Editing a nanobody against a hydrogenase delta subunit

The target was the methyl-viologen-reducing hydrogenase delta subunit from Bacillota.

Target sequence: MNNQNSFEPKLVVFCCENSGLLAAEQAGKMQLCYPDRVDLIKLPCAGKIDVIYFLKALEKGADGAILLACHQENCRFLKGNSRAGQRVVQVKKMLKEIGIEEERVGIYYIAGNMGHEFVEIVRGMYDKLREMGPNPGKVIK

Starting nanobody, numbered sequentially along the chain: QVQLQESGGGLVQPGGSLRLSCAASGSVSGILVEGWYRQPPGKQREWVATIYKNGEIYYADSVKGRFAISRDNAKNTVYLQMNDLKPEDTAVYYCNAWQIGVFSWGQGTQVTVSS

Computed backbone of the complex, before any changes:
Amino acid sequence: MNNQNSFEPKLVVFCCENSGLLAAEQAGKMQLCYPDRVDLIKLPCAGKIDVIYFLKALEKGADGAILLACHQENCRFLKGNSRAGQRVVQVKKMLKEIGIEEERVGIYYIAGNMGHEFVEIVRGMYDKLREMGPNPGKVIK
Amino acid sequence: QVQLQESGGGLVQPGGSLRLSCAASGSVSGILVEGWYRQPPGKQREWVATIYKNGEIYYADSVKGRFAISRDNAKNTVYLQMNDLKPEDTAVYYCNAWQIGVFSWGQGTQVTVSS
Repeated sequence: MNNQNSFEPKLVVFCCENSGLLAAEQAGKMQLCYPDRVDLIKLPCAGKIDVIYFLKALEKGADGAILLACHQENCRFLKGNSRAGQRVVQVKKMLKEIGIEEERVGIYYIAGNMGHEFVEIVRGMYDKLREMGPNPGKVIK
Repeated sequence: QVQLQESGGGLVQPGGSLRLSCAASGSVSGILVEGWYRQPPGKQREWVATIYKNGEIYYADSVKGRFAISRDNAKNTVYLQMNDLKPEDTAVYYCNAWQIGVFSWGQGTQVTVSS
């Protein structure tokens, strides 16, 4: 590996099928651009997110991981959305405890028709990761 | 506990060079990642360079080709060689070290690049 590599963040985006994934599909139809190192992972609903999914993403070398979920007021499965928010809070606490920036994970609420907002969230997070630098936790592996 | 002490900051003309040092003491055997950050006036702290224990090195785009991070394991010291300095490099520079469970930060050293 070249010791003077340019840093290009790797971002994992967990997408709720009924919101974030649809917004991503709309962004694609609108031919909107976002960085290549963004991996989209489909979830049937935000309630299927688990703390371990965020931790495994970071362990495998992602620099950040976010969940795109239904807006809380519009979520068909209200408990699922609430649980997802609580799980992201728990991940942030665990990151802080191991000395990793809690801002590397997050949850955003988005409707399926919000393709532009999808790109703004993803690009904004990507830029934040460039300023934070590489995930120190990847060295464990 | 790891304690970090930066040195080498100062005032320099554009195009000049400085070498920052970050000496680590205390429980240094657990350090896995070290790096440099900077806080420009009125802005948030931003990442500059990282060196991993396995020798991997990364730089922010704004400093790549001008700055070089290195580590002297015998002295438990990390360096940041800064060449071709520009006014936008003016900042307080902080080093840090990551161990499982905690980042340790130095107190910062001022670098000012001005005519």

All structures and binding changes here were computed predictions, not lab measurements.

The first step was Gly55Gln/Phe103Met. The binder's Gly55, in CDR2, had no lasting target contact, while Phe103, in CDR3, lay against target Gly99 and Pro136. The variant's predicted grip was tighter than before, and it became the working design. Met103 kept only the Gly99 contact, Gln55 found no partner, and the backbone of binder Gly65 gained a hydrogen bond to target Gln4. Flexible methionine may have fitted better than a rigid ring, but either edit could have been responsible.

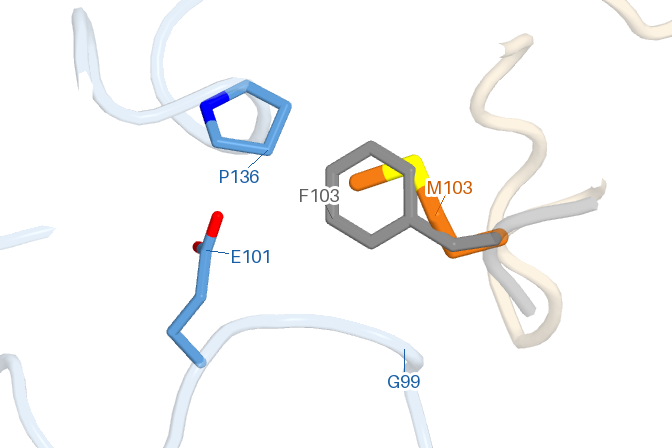
Phe103Met, with the old side chain gray, the new one orange, and target Gly99, Glu101 and Pro136 blue. Here and below, any dashes link polar atoms that lie close in one sampled model; the discussion ignores those that don't recur across predictions.

Next came Val33Lys/Tyr58His. Val33, in CDR1, touched target Pro136 and Val139, and Tyr58, in CDR2, rested on target Phe7 and Pro134. Modelled association was strongly disfavored relative to the working design, so the pair was dropped. The binder could not be placed reliably. Both edits put more polar groups against nonpolar surfaces, and either might have been costly.

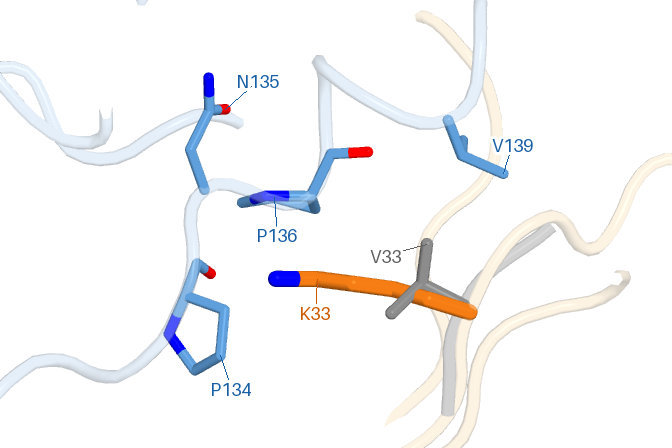
Val33Lys laid onto the earlier design's pose, near target Pro134, Pro136 and Val139.

The third step was Tyr52Asp/Met103Gln. Tyr52, in CDR2, covered target Pro134, Lys138 and Val139 and hydrogen-bonded to the Asn135 backbone, while Met103 touched target Gly99. The binder was predicted to hold on about as tightly, and the working design stayed. Asp52 reached only target Val139, Gln103 hydrogen-bonded to the target Gly99 backbone, and binder Gly65 lost its bond. New polar interactions may have offset the lost packing.

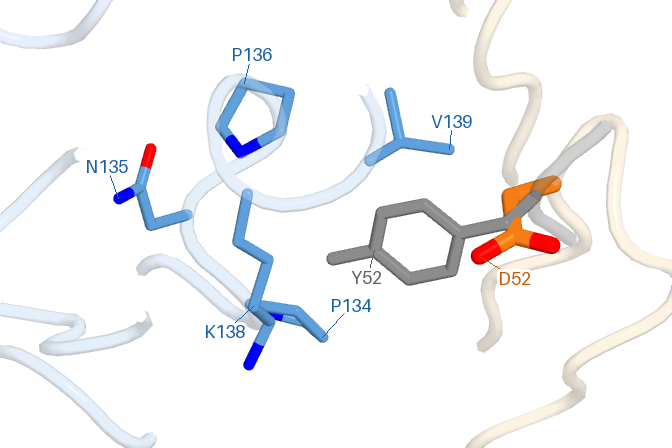
Tyr52Asp beside target Pro134, Asn135, Lys138 and Val139.

Trp98Ile changed a CDR3 residue that nestled among target Gly99, Ile100, Pro136, Gly137, Val139 and Ile140 and hydrogen-bonded to the target backbone at Ile98 and Gly99. The computed grip was far looser, and the edit was discarded. No dependable binding arrangement emerged. Isoleucine is hydrophobic too, but it lacks the broad ring and NH donor that probably suited this site.

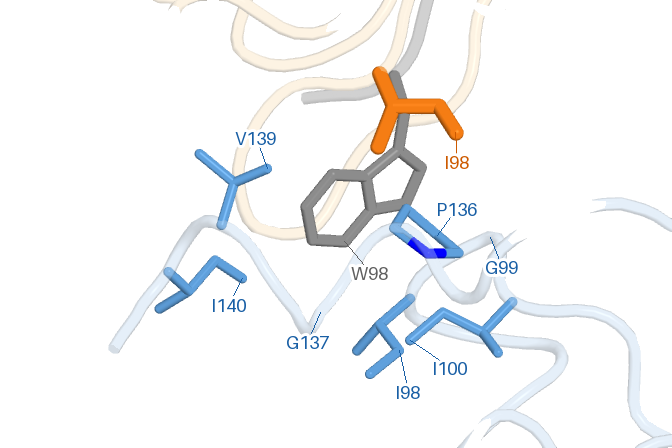
Trp98Ile among target Ile98, Gly99, Ile100, Pro136 and Gly137.

Tyr58His/Met103Tyr replaced the ring on target Phe7 and Pro134 and the methionine on target Gly99. Predicted association was disfavored relative to the working design, which was retained. The variant's position on the target was uncertain. Histidine may have covered the nonpolar patch less well, or tyrosine may have sat awkwardly against the glycine.

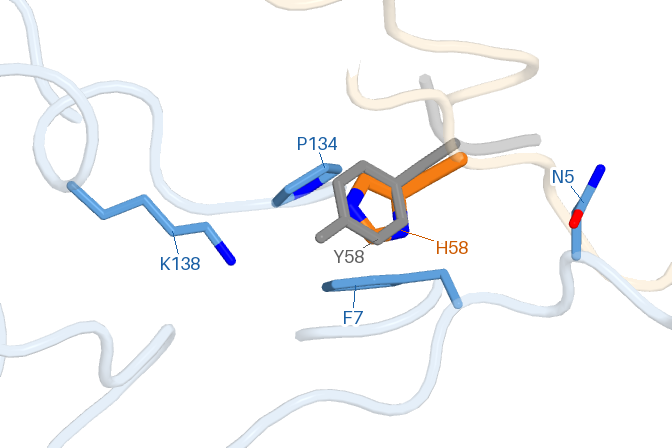
Tyr58His with target Asn5, Phe7, Pro134 and Lys138.

In the sixth step, Tyr52Leu alone replaced the tyrosine spanning target Pro134, Asn135, Lys138 and Val139. The binder appeared to bind less tightly in the prediction, so Tyr52 stayed. Leu52 touched only target Val139, and binder Gly65 and Met103 lost their contacts. Aspartate had reached no further without an overall penalty, albeit with a partner edit, so leucine perhaps gave up the ring's contacts while offering nothing polar in return.

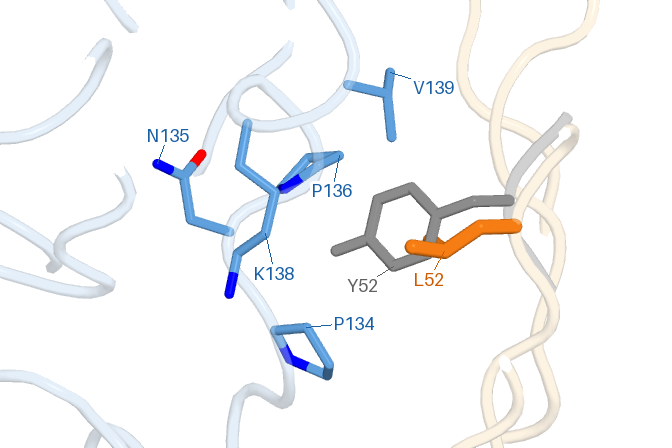
Tyr52Leu next to target Pro134, Asn135, Lys138 and Val139.

Gln99Ala/Met103Trp altered CDR3, where Gln99 grazed target Ile98 and Met103 met target Gly99. The variant's expected grip was much looser, and neither edit was kept. The modelling did not settle on a clear complex. Tryptophan could have been too bulky so near the target backbone, though removing the glutamine might also have disturbed the loop.

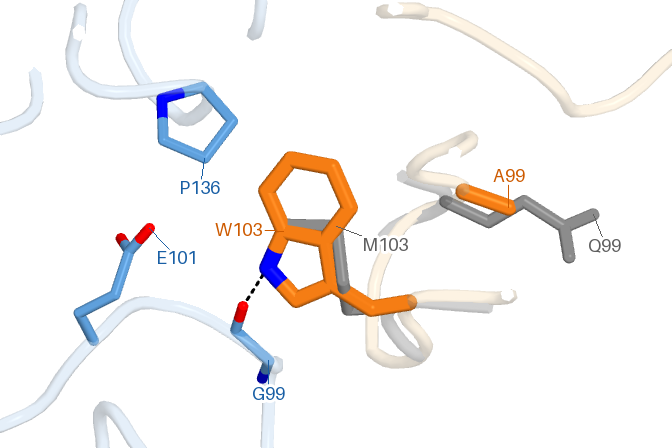
Gln99Ala/Met103Trp with target Gly99, Glu101 and Pro136.

Leu32Arg put a positive charge in CDR1, where leucine had leaned on target Val139. Computed association was favored over the working design, and the edit was carried forward. Arg32 itself made no stable contact. Binder Tyr52 and Asn54 now reached target Ile140, while binder Val33 left target Val139, and framework Tyr37 and Trp47 lost hydrogen bonds to the target backbone at Met132 and Glu131. The target's tail may have settled differently, but these contacts did not clearly explain the gain.

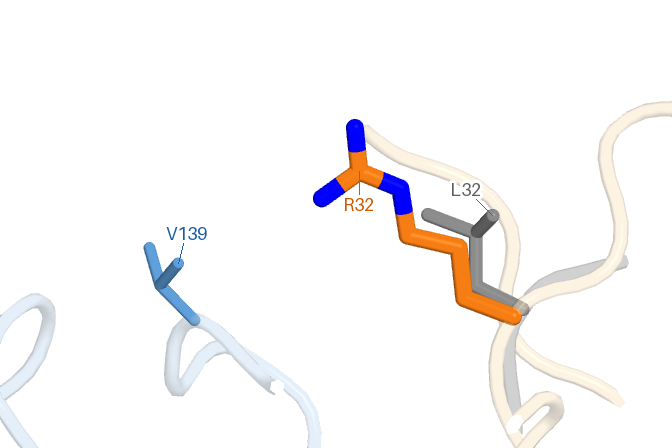
Leu32Arg beside target Val139.

The ninth step, Val33Phe/Asn54Asp, changed the valine on target Pro136 and the CDR2 asparagine on target Ile140. The binder was predicted to bind far less tightly, and the pair was set aside. There was no trustworthy pose to inspect. A phenyl ring may have crowded a space that fitted valine, although its effect was not separated from the new charge.

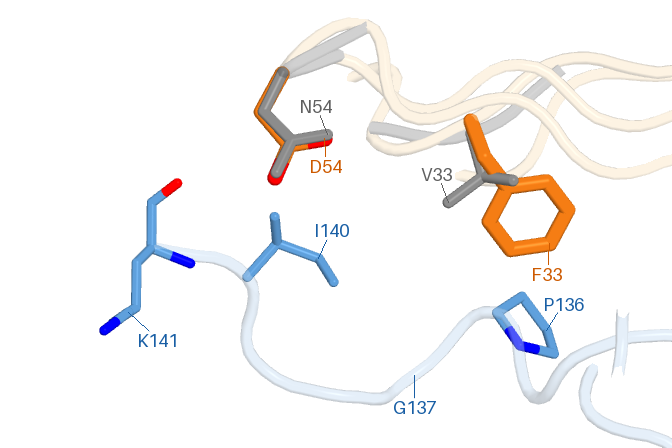
Val33Phe/Asn54Asp laid onto the earlier design's pose, with target Pro136, Gly137, Ile140 and Lys141.

Tyr52Glu/Asn54Asp made CDR2 more acidic. Tyr52 had been contacting target Pro134, Lys138, Ile140 and the Asn135 backbone, and Asn54 touched target Ile140. The modelled grip was tighter, and this became the working design. Glu52 lay against target Val139, and Asp54 had no regular partner. Binder Val33 regained target Val139, while Arg32 settled against target Val139 and Lys141, hydrogen-bonding to the backbone of Ile140 and Lys141. The acids may have complemented the lysine-bearing tail, though neither formed a salt bridge. Since Asp54 was tolerated here, Phe33 looked the likelier problem in the previous step.

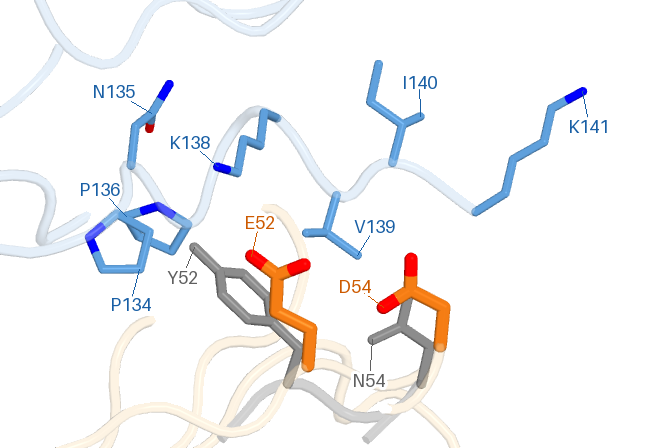
Tyr52Glu/Asn54Asp along target Pro134, Lys138, Val139, Ile140 and Lys141.

Arg32Lys/Tyr58Asp then replaced the arginine holding target Val139 through Lys141 and the tyrosine on target Phe7 and Pro134. Predicted association was heavily disfavored, leaving the working design unchanged. The variant had no well-defined placement. Aspartate was probably a poor match for the nonpolar patch, and lysine may not have reproduced arginine's hydrogen bonding.

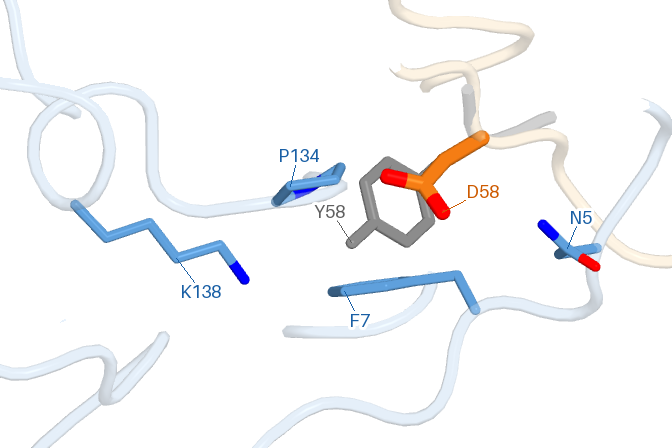
Tyr58Asp near target Asn5, Phe7, Pro134 and Lys138.

Thr50Ala/Met103Ser shortened the CDR2 threonine touching target Pro134 and the methionine touching target Gly99. In the calculation the binder appeared to bind much less tightly, and both edits were dropped. Its new contacts could not be read with confidence. Smaller side chains plausibly left gaps at one or both sites.

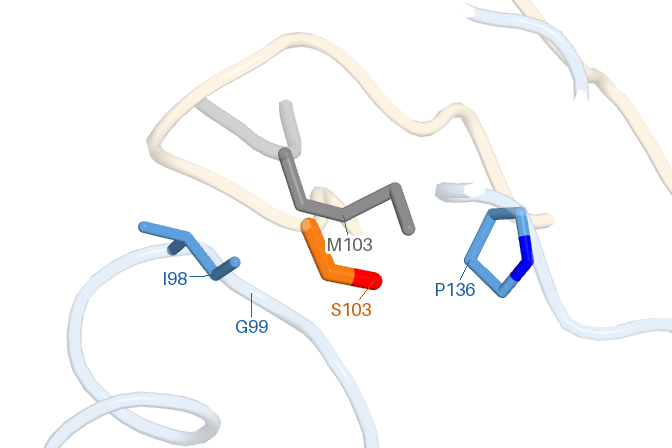
Met103Ser with target Ile98, Gly99 and Pro136.

The thirteenth step was Glu52Trp/Tyr58Ser. Glu52 had touched target Val139, and Tyr58 target Phe7 and Pro134. The predicted grip was far looser, so the working design stood. Trp52 reached target Pro136, Lys138 and Ile140, and binder Trp47 recovered its backbone bond to target Glu131. However, Ser58 made no lasting contact, binder Arg32 lost its packing against the tail, and Val33 left target Val139. The new ring apparently could not make up for these losses and may have caused some of them.

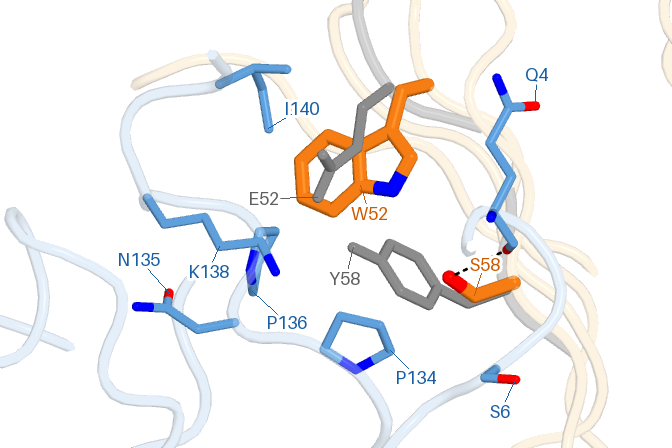
Glu52Trp/Tyr58Ser with target Pro134, Pro136, Lys138 and Ile140.

Ile100Trp/Met103His introduced rings into CDR3, where Ile100 met target Ile140 and Met103 met target Gly99. Computed association was strongly disfavored relative to the working design, and the pair was not kept. No convincing pose resulted. As with tyrosine and tryptophan, a ring at binder position 103 accompanied a loss, which suggested a poor fit, though each came with another edit.

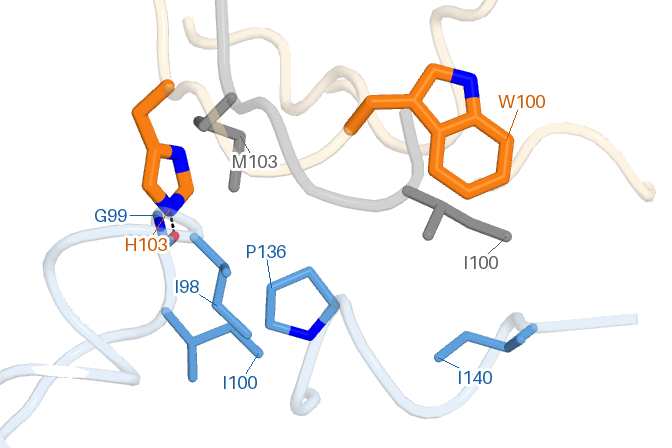
Ile100Trp/Met103His near target Ile98, Gly99, Pro136 and Ile140.

Ile57Met/Gly101Met changed a CDR2 residue with no persistent contact and a CDR3 glycine that brushed target Ile98. The binder was expected to bind far less tightly, and the edits were discarded. Met57 stayed unengaged, Met101 pressed against target Ile98, and Met103 gained a backbone bond to that residue and contact with target Pro136. Meanwhile binder Arg32 lost its packing on the tail, and Val33 left target Val139. Closer CDR3 contact may have come at CDR1's expense.

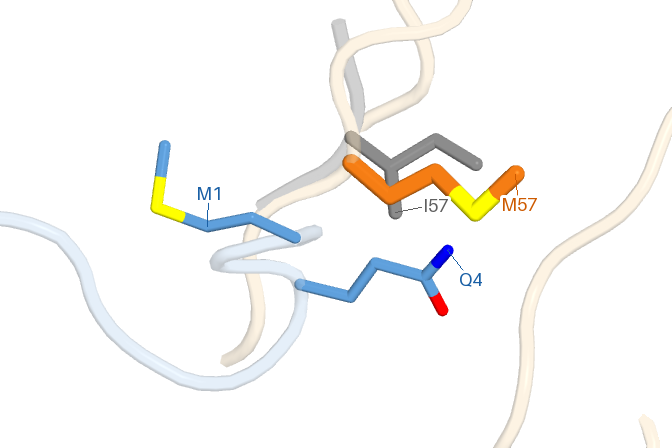
Ile57Met with target Met1 and Gln4.

Tyr59Phe removed the hydroxyl from a CDR2 residue that only skimmed target Phe7. The modelled grip was essentially no tighter or looser, and Tyr59 was retained. Phe59 made no consistent contact, so the hydroxyl probably contributed little.

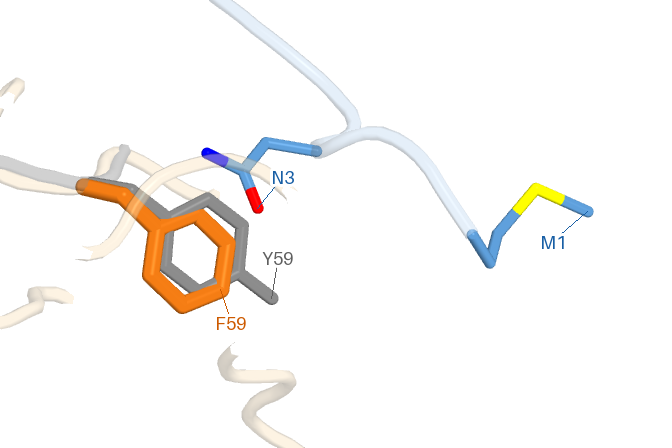
Tyr59Phe with target Met1 and Asn3.

Arg32Asp/Ile100Trp reversed the charge beside target Val139 through Lys141 and enlarged the residue on target Ile140. Predicted association was on par with the working design, which stayed in place. Asp32 made only glancing contact with target Val139 and Ile140, and Trp100 had no settled partner. Binder Met103 gained a backbone bond to target Ile98 and contact with target Pro136, perhaps in compensation. This tolerance hinted that the earlier losses involving binder positions 32 and 100 owed more to their partner edits, Tyr58Asp and Met103His.

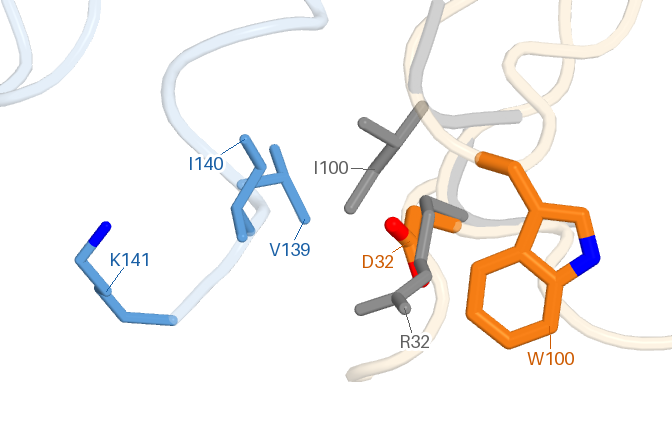
Arg32Asp/Ile100Trp beside target Val139, Ile140 and Lys141.

The best design overall came from the tenth step and carried Leu32Arg/Tyr52Glu/Asn54Asp/Gly55Gln/Phe103Met. It was predicted to bind far better than the starting nanobody, with a confidently modelled interface.

Final sequence: QVQLQESGGGLVQPGGSLRLSCAASGSVSGIRVEGWYRQPPGKQREWVATIEKDQEIYYADSVKGRFAISRDNAKNTVYLQMNDLKPEDTAVYYCNAWQIGVMSWGQGTQVTVSS

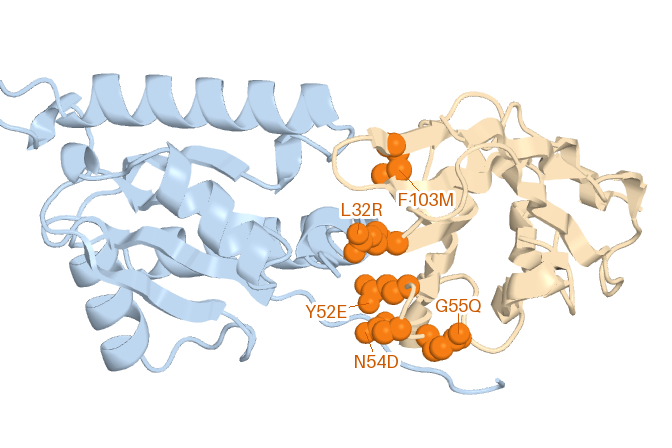
The final complex, with the target pale blue, the binder pale orange and side chains that differ from the start as orange spheres.

Taken together, the predictions favored a binder that covered the target's nonpolar patches with aromatic side chains. Trp98 sat against target Ile100, Pro136 and Gly137 and had the clearest support from a single edit. Tyr58 covered target Phe7 and Pro134, and every pair that replaced it lost ground. Framework Trp47 shared that patch and Asp61 formed a salt bridge with target Arg130, though neither was edited. Around these, the favored binder had compact Val33 and Thr50 against the target's prolines and flexible Met103 against target Gly99.

Near the target's tail, the predictions favored the acidic pair Glu52 and Asp54 along with Arg32, although binder positions 32 and 100 tolerated a joint change. They argued against isoleucine at binder position 98 and leucine at 52. On the weaker evidence of paired edits, they also argued against bulk or charge at 33, smaller polar residues at 58, rings or serine at 103, and extra contacts that came with CDR1 losing its packing on the tail at both Arg32 and Val33.